Researcher: One exposed phenylalanine dominates this site. It sits beside an acidic, proline-rich stretch of a calcineurin-like phosphoesterase domain-containing protein, and a 93-residue minibinder packs several side chains around it. These are the two chains.

Target: MTGTNEAARNEGLTLAAIGDLHVTDTSEHRYRVMFEEISEKADILALCGDLTNFGKTREAEILAEDLRACSIPIVAVLGNHDYECGQPEEVSRILHGAGVTVLDDQAVEIKGVGFAGVKGFVGGFGRGELGAFGEKAIKTFVEEAINEARKLENALRSLRTDRCVAVLHYAPVVDTVEGEPPEIFPFLGSSRLAEAIDRFDNVRFAVHGHAHRGAFEGRTPRGVPVYNCAQFVVSEKFDRPYALIAI

Starting binder: DDDDDDDDSLSAQDLFLLQDIMRQAAQELSDLREEDGGATPEELREQYRRLLRKAQEELAELTPDPQVRKDQDIILKAYLDQVFGRYFEDEER

Predicted structure:
């Protein structure tokens, strides 16, 4: 067990978080300067999904080139757009080649902080939750939401650090999707993710993306902070497209 | 048994397409509901039927496997009905 008494691990540890880059295969290498800046201002970078616009390997390669300018550890989850071409394993492999730790039901310890990540899924929040009643296809669809939440819970359970951060693409709480039309809330995330987070006492906060017109900050029912780090939300609130969050 | 059914399950790509089309349909109905003039329940029901058929046609164009289309259509209808079911309620007797 490392990090038991390192003074720097609790003080001055800052997470940079950004989601929804949506890199296209015609993009210039526009994020290189941002990743250099992040390396100077933060200790760890979390990428909160939808890194590519269509899940194309060329989009991942363009992003990976820019990510080489980032000199701090990087964790990521994939988002729904990263699956569009049906080759998410290849997207992940390309990002791993650039030093990114892509999380999908696993956890990692970085600088004494535990990170658990999953993409998440749709399903809605509380009373607005989509039901599992009826045809087998409907039940199978809901099972995807349940499985994503279970993966997150298992990853969190595997961690032994006294501080953990959850990295997601889909929203775990309705608070951070407020600003979107209520009719689309069920497609922006699932309260099952917050239920997984709330089973643990050591989750400091969660970060996510996806809800481009949502609110920046919310909380789980047990009071765990949740930050919507979709670059569009962060840019509306701050003079930069990424969030800086004390761990 | 589960092996034969697993061969017909929706892929992650199929699920992405389905949820994206459902979200777009929900967005379009939200936009219509907020337009000036306030639509009646009958007008909203008619618009919902139109949006549902449009979504079904988009899925059919993008999904060549007939079994996948059937499963997507079942889910699409169930959840758009759930999201918008309150607009179909008859408020008078």
């Amino acid at each position: 067990m490392t990090g038991t008494n390192e003074a720097a691990r609790n003080e001055g540890l800052t997470l940079a978080a950004i989601g929804d880059l949506h890199v296209t295969d015609t993009s210039e290498h526009r994020y290189r300067v941002m990743f250099e800046e992040i390396s100077e201002k933060a200790d760890i970078l979390a990428l909160c999904g939808d890194l590519t616009n269509f899940g194309k390997t060329r989009e991942a390669e363009i992003l990976a080139e820019d990510l080489r300018a980032c000199s701090i550890p990087i964790v990521a989850v994939l988002g729904n757009h990263d699956y569009e071409c049906g080759q998410p394993e290849e997207v992940s492999r390309i990002l791993h080649g650039a030093g990114v730790t892509v999380l999908d039901d696993q956890a990692v310890e970085i600088k004494g902080v535990g990170f658990a990540g999953v993409k998440g899924f749709v399903g809605g929040f509380g009373r607005g939750e989509l039901g599992a009643f009826g045809e087998k296809a409907i039940k199978t669809f809901v099972e995807e939401a349940i499985n994503e939440a279970r993966k997150l819970e298992n990853a969190l359970r595997s961690l032994r650090t006294d501080r953990c951060v959850a990295v997601l693409h889909y929203a775990p709480v309705v608070d951070t999707v407020e600003g979107e039309p209520p009719e689309i809330f069920p497609f922006l995330g699932s309260s099952r993710l917050a239920e997984a987070i709330d089973r643990f006492d050591n989750v400091r906060f969660a970060v996510h993306g996806h809800a481009h017109r949502g609110a920046f900050e919310g909380r789980t029912p047990r009071g765990v902070p949740v930050y919507n780090c979709a670059q569009f939300v962060v840019s509306e609130k701050f003079d930069r497209p990424y969030a800086l969050i004390a761990i | 048994d589960d092996d034969d059914d697993d061969d017909d399950s929706l892929s992650a790509q199929d699920l992405f397409l389905l949820q994206d089309i459902m979200r777009q349909a929900a967005q379009e109905l939200s936009d219509l509901r907020e337009e000036d003039g306030g639509a009646t329940p009958e007008e909203l029901r008619e618009q919902y039927r139109r949006l549902l058929r449009k979504a079904q046609e988009e899925l059919a164009e993008l999904t060549p496997d007939p079994q996948v289309r059937k499963d997507q259509d079942i889910i699409l209808k169930a959840y758009l009905d759930q999201v918008f079911g309150r607009y179909f309620e008859d408020e008078e007797r």

What holds them together before anything is changed?

Modeller: That phenylalanine is the target's Phe187. Binder residues Met22, Arg23 and Ala26 on the first helix and Val83 on the third all touch it. A second greasy patch centres on target Phe141, which meets Leu15, Leu18, Met22, Ile75 and Tyr79. Between the two helices' outer ends lies target Glu183, bonded by Ser30, Arg33 and Tyr87. Structures and outcomes alike are computed: each effect comes from how a structure prediction model rates the interface, and no experiment has confirmed any of it. The starting binder is the first template.

Researcher: Tell me if Leu18Trp/Tyr79Met/Val83His compromises binding.

Modeller: Yes, predicted binding is plainly worse, so the template stays. The binder shifts on the target. Residue 18, on the first helix, trades Phe141 for Phe187. On the third helix, Tyr79 had packed on Leu130, Ile138 and Phe141 and hydrogen-bonded to the backbone of Gly131; Met79 touches Phe141, Pro186 and Phe187 instead. Val83 had covered Glu183 and Phe187, while His83 bonds to the backbone of Pro182 and packs on Phe185 and Pro186. One likely cost is the lost Gly131 bond, since methionine has no hydroxyl to replace tyrosine's.

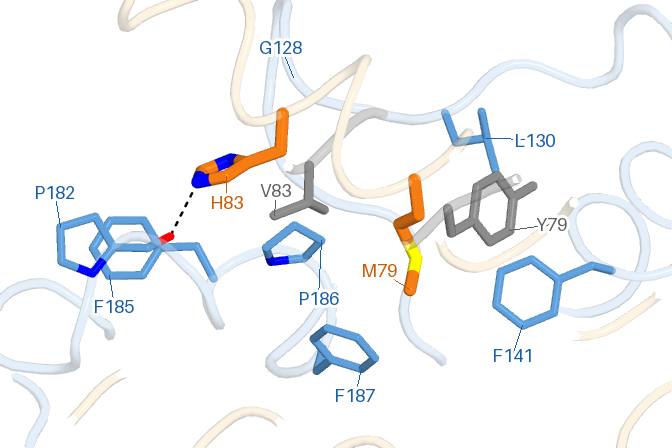
Tyr79Met and Val83His near target Leu130, Phe141, Pro182, Pro186 and Phe187, with old side chains gray, new ones orange and target residues blue. Each close-up shows one of several predicted models, with close polar atoms joined by dashes; the description keeps to bonds found in a majority of the models.

Researcher: Is Gln13Ala/Arg33Gln/Ile75Val a favourable change for binding the target?

Modeller: Neutral, by prediction; the template is kept. Gln13, early on the first helix, loses its hydrogen bond to the backbone of Glu84 and its packing on Glu84 and Gly86. Arg33, at that helix's far end, loses its salt bridge with Glu183. On the third helix, Val75 still packs on Ala137, Ile138 and Phe141. Valine is only slightly smaller than isoleucine and equally greasy, which probably explains why that patch holds. The polar losses appear affordable, at least in this combination.

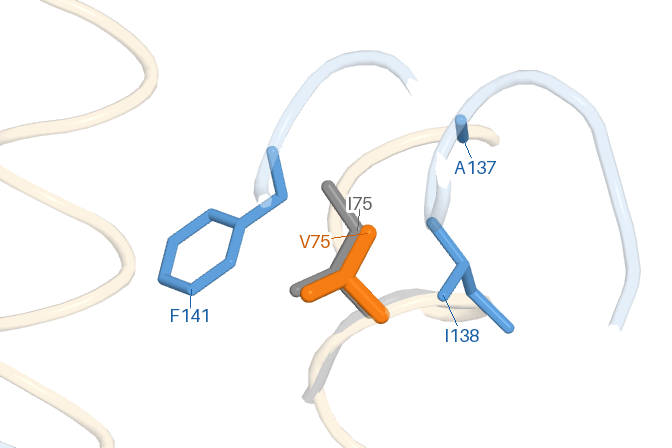
Ile75Val beside target Ala137, Ile138 and Phe141.

Researcher: Which direction does binding move with Ala26Gln/Asp71Glu?

Modeller: Sharply downward in the prediction, and the template stands. The model finds no dependable placement for this variant, so only the old contacts can guide us. Ala26 lies on the first helix against Glu183 and Phe187. Asp71, at the start of the third, rests on Ala137. Glutamine is much larger than alanine, so crowding at position 26 is a plausible cause, but the two swaps can't be separated.

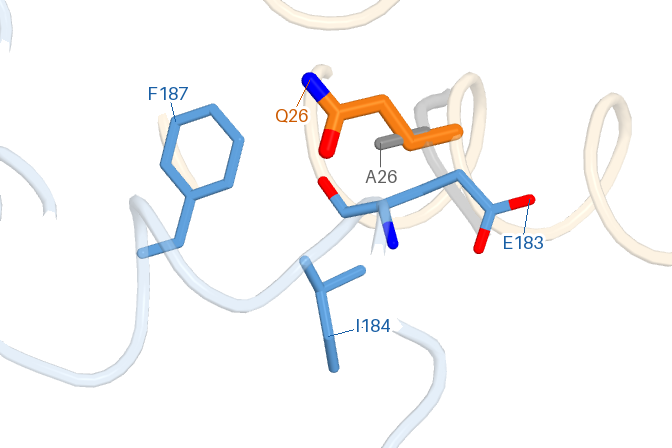
Ala26Gln near target Glu183, Ile184 and Phe187.

Researcher: Assess whether Gln27Val/Gln82Tyr/Val83Tyr damages binding to the target.

Modeller: It does; predicted binding suffers heavily, and the template is unchanged. Residue 27, on the first helix, makes only glancing contact either way. The third helix changes more. Gln82 had packed on Leu130 and hydrogen-bonded to the backbone of Glu129 and Gly131; Tyr82 bonds to the backbone of Arg127 instead. Val83 leaves Glu183 and Phe187, and Tyr83 reaches the backbone of Gly128 and packs on Pro186. Neighbouring Tyr79 loses its bond to Gly131. Two bulky rings side by side probably disturb this closely packed stretch, even though Tyr87 gains contacts with Pro182 and Glu183.

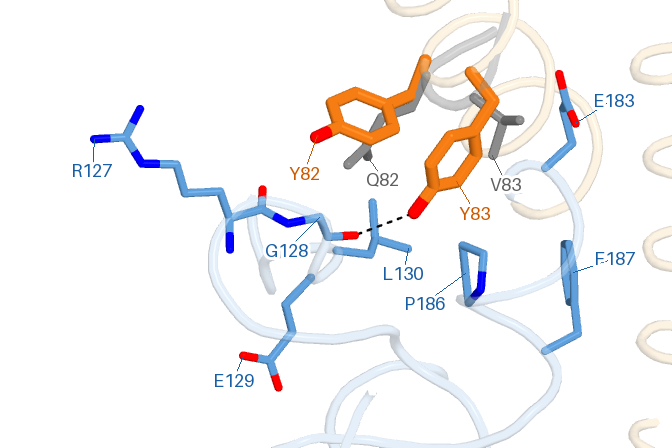
Gln82Tyr and Val83Tyr near target Arg127, Gly128, Leu130, Glu183 and Phe187.

Researcher: Imagine a version of this binder that differs from the template only by Met22Phe/Ser30Val. How would its affinity for the target compare?

Modeller: Much lower predicted affinity than the template, which is retained. Again the model can't place the variant reliably. Both positions are on the first helix. Met22 bridges Phe141 and Phe187, while Ser30 packs on Pro181 and Glu183 and hydrogen-bonds to Glu183. Valine can't make that side-chain bond, which may contribute, but the stiffer, bulkier ring at position 22 is an equal suspect.

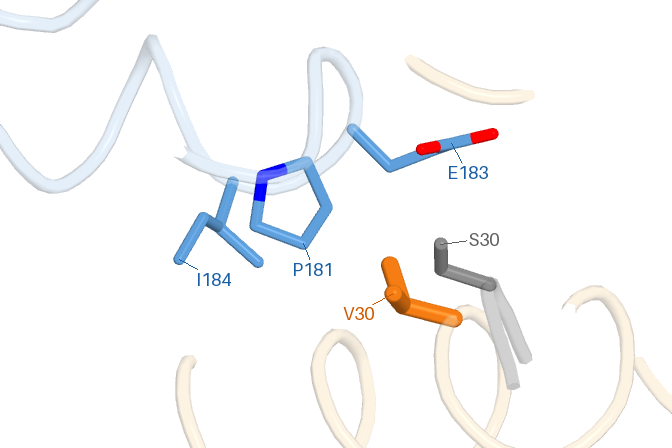
Ser30Val near target Pro181, Glu183 and Ile184.

Researcher: Tell me plainly whether Ala12Phe/Met22Val/Ile75Thr helps or harms the binder's binding.

Modeller: Harms, and by a wide margin in the prediction; the template remains. No trustworthy arrangement emerges, so the new contacts are unknown. In the template, Ala12 on the first helix touches Tyr83, Met22 spans the two phenylalanines, and Ile75 on the third helix packs on Ala137, Ile138 and Phe141. Threonine puts a polar hydroxyl into that greasy patch, a reasonable suspect, though any of the three swaps could be responsible.

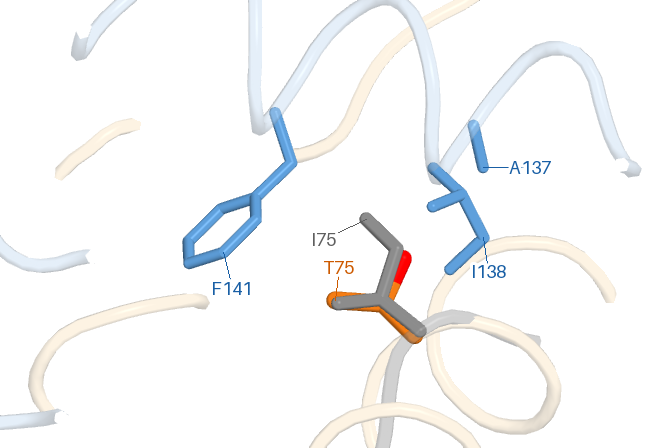
Ile75Thr beside target Ala137, Ile138 and Phe141.

Researcher: Tell me if Asp5Phe/Gln19Asn/Ser30Asp compromises binding.

Modeller: Yes, severely, according to the prediction, and the template holds. The variant has no reliable modelled position. Asp5, in the loop before the first helix, forms a salt bridge with Lys136 that phenylalanine can't make. Gln19, on the first helix, packs on Val122 and hydrogen-bonds to Tyr170; asparagine is shorter. Ser30 bonds to Glu183. Charge is the likeliest theme: one favourable pairing disappears, and Asp30 brings a negative charge up to an acidic residue.

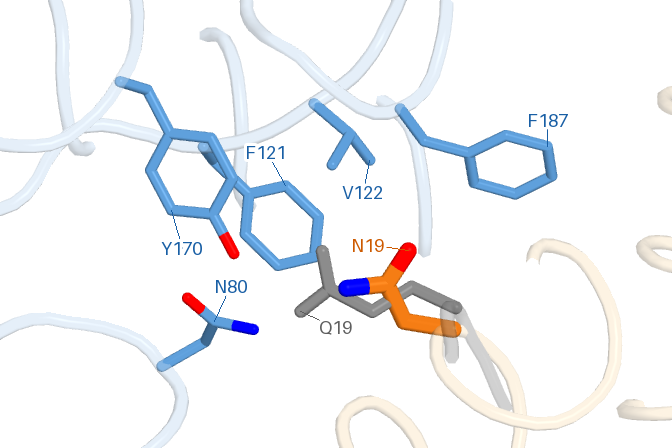
Gln19Asn near target Phe121, Val122, Tyr170 and Phe187.

Researcher: Could you say whether Leu15Ile/Met22Ile/Asp71Asn is a favourable change for binding the target?

Modeller: Strongly unfavourable, as predicted, so the template is kept. This time there is a pose to inspect, and it has shifted. On the first helix, Ile15 keeps Phe121 and Phe141 but exchanges Glu144 for Phe187, and Ile22 leaves Phe141 for Glu183 and Ile184 while keeping Phe187. On the third, Asn71 still touches Ala137. Phe16 loses Asn80 and Glu84, and Leu18 slides from Phe141 to Phe187. Isoleucine's different shape may be what disturbs the packing, but plenty of greasy contact survives, so the contacts don't fully explain so large a drop.

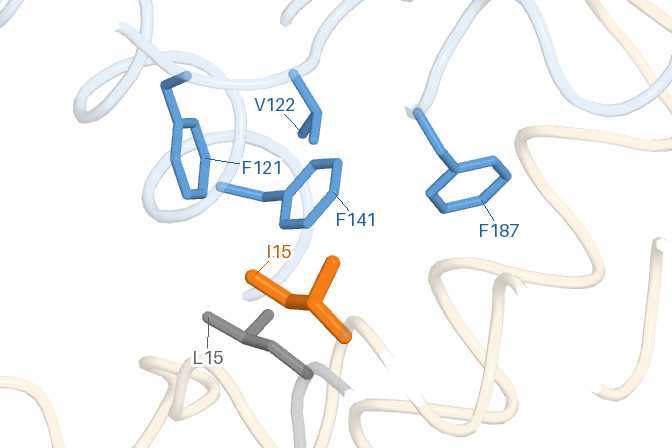
Leu15Ile near target Phe121, Val122, Phe141 and Phe187, with the old binder laid onto the new pose.

Researcher: Which direction does binding move with Leu18Lys/Gln19Arg?

Modeller: Far downward, the model predicts, and the template stays. Its placement of the variant can't be trusted. Both residues are on the first helix: Leu18 packs on Phe141, and Gln19 packs on Val122 and bonds to Tyr170. The pair adds two positive charges, and a charged lysine is probably a poor replacement for leucine against a phenylalanine. How much Arg19 contributes is unclear.

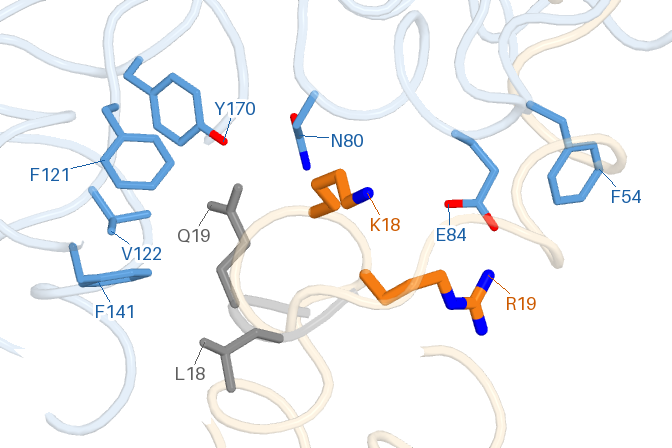
Leu18Lys and Gln19Arg near target Phe121, Val122, Phe141 and Tyr170, with the variant laid onto the earlier design's pose.

Researcher: Assess whether Gln19Met/Ile74Leu damages binding to the target.

Modeller: It doesn't; predicted binding is stable, and the template isn't replaced. On the first helix, Met19 gives up the hydrogen bond to Tyr170 but packs on Phe121, Val122 and Phe141. On the third, Leu74 keeps Glu135 and loses Ile138. The greasy, flexible methionine probably repays the lost bond with packing.

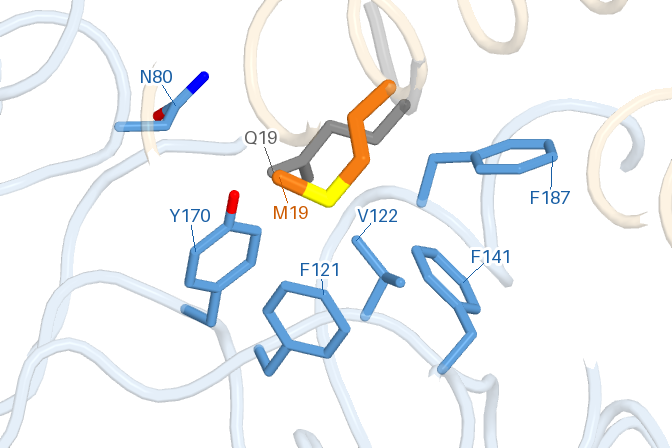
Gln19Met near target Phe121, Val122, Phe141 and Tyr170.

Researcher: Imagine a binder differing from the template only by Ser30Asn/Asp71Glu/Phe84Tyr. How would its affinity compare?

Modeller: Far lower, by prediction, leaving the template in place. There is no dependable pose. Ser30, late on the first helix, bonds to Glu183 and packs on Pro181; Asp71 rests on Ala137; Phe84, on the third helix, packs on Glu183. Asparagine is larger than serine and may crowd its spot, but the old contacts don't single out a culprit.

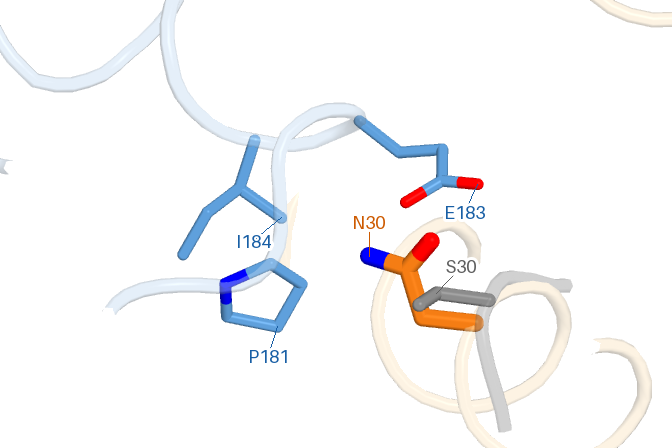
Ser30Asn near target Pro181, Glu183 and Ile184, with the variant laid onto the earlier design's pose.

Researcher: Tell me plainly whether Asp6Gly/Phe16His helps or harms the binder's binding.

Modeller: Helps: predicted binding is better, and both swaps carry forward into a new template. Residue 6, in the leading loop, has no steady target contact before or after. Phe16, on the first helix, had packed on Asn80, His81 and Glu84. His16 still packs on Asn80 and Glu84, and adds hydrogen bonds to the backbone of Asn80 and to Glu84. A polar ring probably suits this acidic, polar corner better than a purely greasy one. The contacts point to residue 16, though glycine's share is untested.

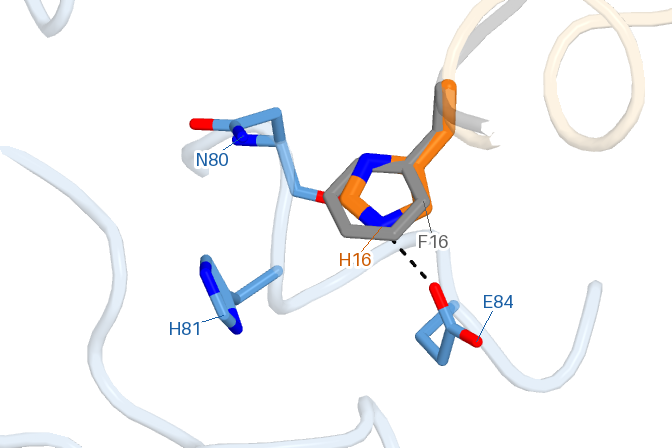
Phe16His near target Asn80, His81 and Glu84.

Researcher: From that new template, tell me if Leu15Lys/Arg86Leu compromises binding.

Modeller: No, predicted binding is intact, about level with the template, which stays. On the first helix, Lys15 keeps Phe141, loses Phe121 and forms a salt bridge with Glu144. Near the end of the third, Arg86 had bonded to the backbone of Gly128 and Glu129 and packed on Gly128; Leu86 has no steady contact. The new opposite-charge pairing may offset those losses.

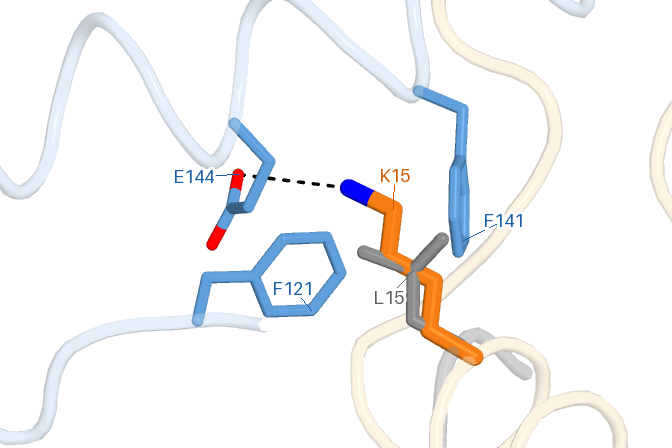
Leu15Lys near target Phe121, Phe141 and Glu144.

Researcher: Is Asp7Gln/Gln19Glu/Ser30Ala favourable for binding the target?

Modeller: Yes, favourable: the prediction improves, and all three swaps join the template. Residue 7, in the leading loop, touches nothing steadily in either form. Glu19 keeps Val122 and the hydrogen bond to Tyr170, and now packs on Tyr170 too. Ala30 keeps Pro181 and Glu183 but gives up serine's bond to Glu183. A carboxylate can be a strong partner for a tyrosine hydroxyl, so Glu19 may help, but no variant isolates it from the other two swaps.

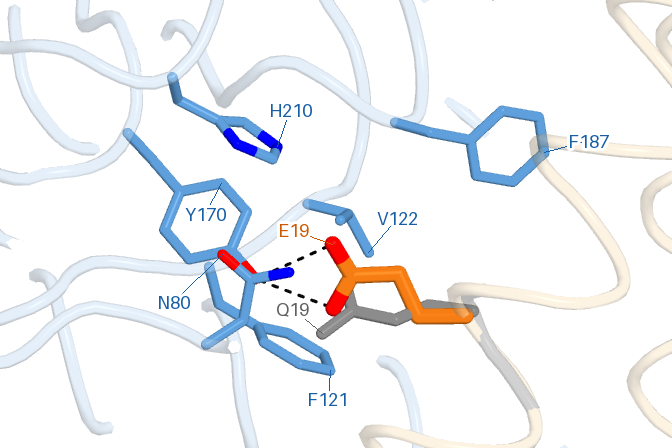
Gln19Glu near target Phe121, Val122, Tyr170 and Phe187.

Researcher: Which direction does binding move with Asp8Asn/Arg23Glu on the updated template?

Modeller: Downward, a plain predicted loss, so neither swap is kept. Residue 8, in the loop, has no steady contact either way. On the first helix, Glu23 still packs on Ile184 and Phe187, as Arg23 did. Arg86 loses its hold on Gly128, while Gln82 gains a bond to the backbone of Glu129. Reversing the charge at position 23, next to a stretch containing Glu183, is the likeliest problem.

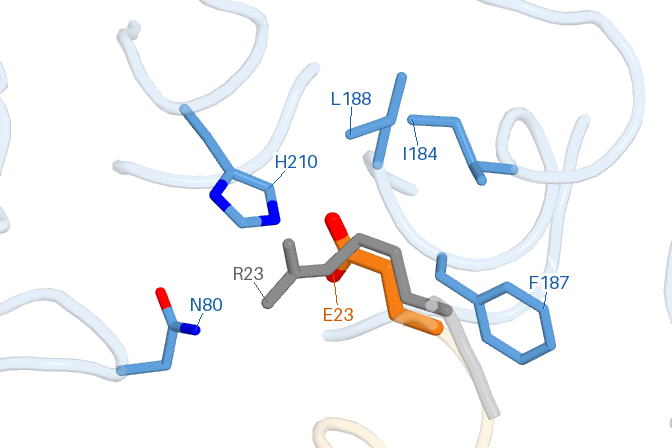
Arg23Glu near target Ile184, Phe187 and Leu188.

Researcher: Assess whether Asp8Leu/Ser9Val damages binding to the target.

Modeller: It doesn't; binding is predicted to be stable, and the template is unchanged. Both residues sit in the loop just before the first helix. Leu8 picks up packing on Thr140, while Val9, like Ser9, has no steady contact. One extra touch at the interface's edge probably adds little.

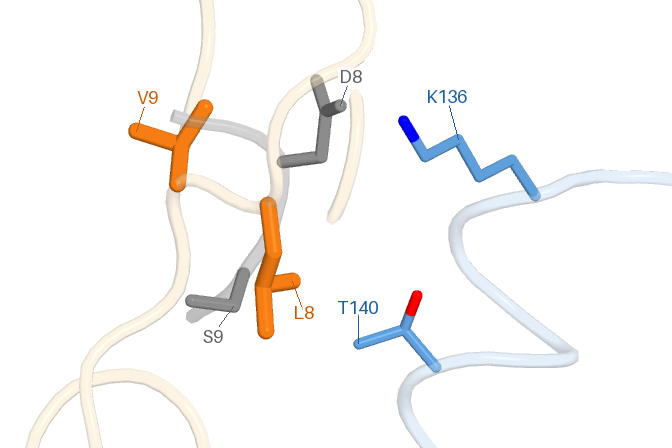
Asp8Leu and Ser9Val near target Lys136 and Thr140.

Researcher: Imagine a version differing from the template only by Leu15Lys/Arg23Met. How would its affinity compare?

Modeller: Comparable, roughly unchanged in the prediction, so the template stands. Lys15 keeps Phe121 and Phe141 and forms a salt bridge with Glu144. Met23 packs on Ile184 and Phe187, just as Arg23 does. Both long side chains seem able to preserve the greasy contacts, which fits the flat result.

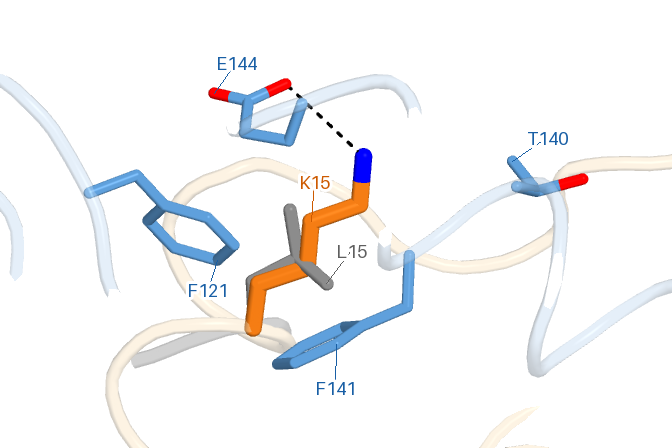
Leu15Lys near target Phe121, Thr140, Phe141 and Glu144.

Researcher: Which design finishes as the best overall?

Modeller: The current template, which carries Asp6Gly/Asp7Gln/Phe16His/Gln19Glu/Ser30Ala and is predicted to bind better than the starting binder.

Final binder: DDDDDGQDSLSAQDLHLLEDIMRQAAQELADLREEDGGATPEELREQYRRLLRKAQEELAELTPDPQVRKDQDIILKAYLDQVFGRYFEDEER

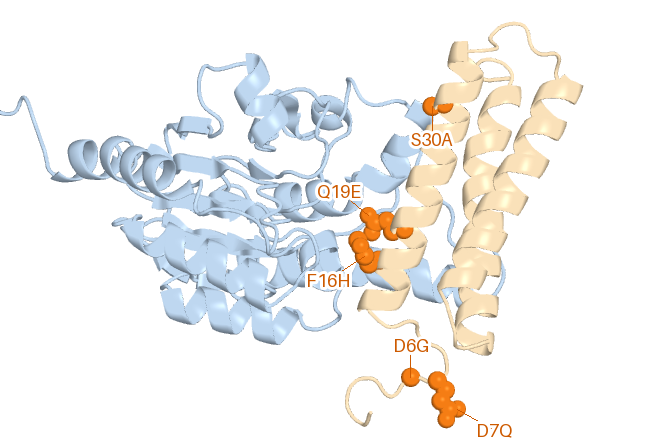
The whole final complex, with the target pale blue, the binder pale orange and the side chains that differ from the start shown as orange spheres.

Researcher: What does this target want from a binder?

Modeller: The predictions favor a greasy core on two helices. Leu18, Met22 and Ile75 cover Phe141, and Met22 also reaches Phe187. Every replacement tried at 18 or 22 came in a losing variant, always with other swaps. At 75, valine was tolerated and threonine was not, again in mixed company. Position 15 accepts leucine or lysine; isoleucine appeared only in a heavy loss.

Around that core, match the polar partners. Histidine at 16 suits Asn80 and Glu84. At 19, glutamate or glutamine can bond to Tyr170 and methionine can pack instead, while asparagine and arginine appeared only in large losses. Keep 26 and 30 small: alanine serves at both, and valine, aspartate and asparagine at 30 all came in failing combinations. At 23, arginine or methionine looks safer than glutamate.

On the third helix, keep Tyr79, Gln82 and Val83 together, since variants that altered them lost ground. Gln13, Arg33 and Arg86 look more replaceable than their bonds suggest. Above all, avoid extra bulk near Glu183 and new negative charge beside it, and treat every lesson drawn from joined swaps as provisional.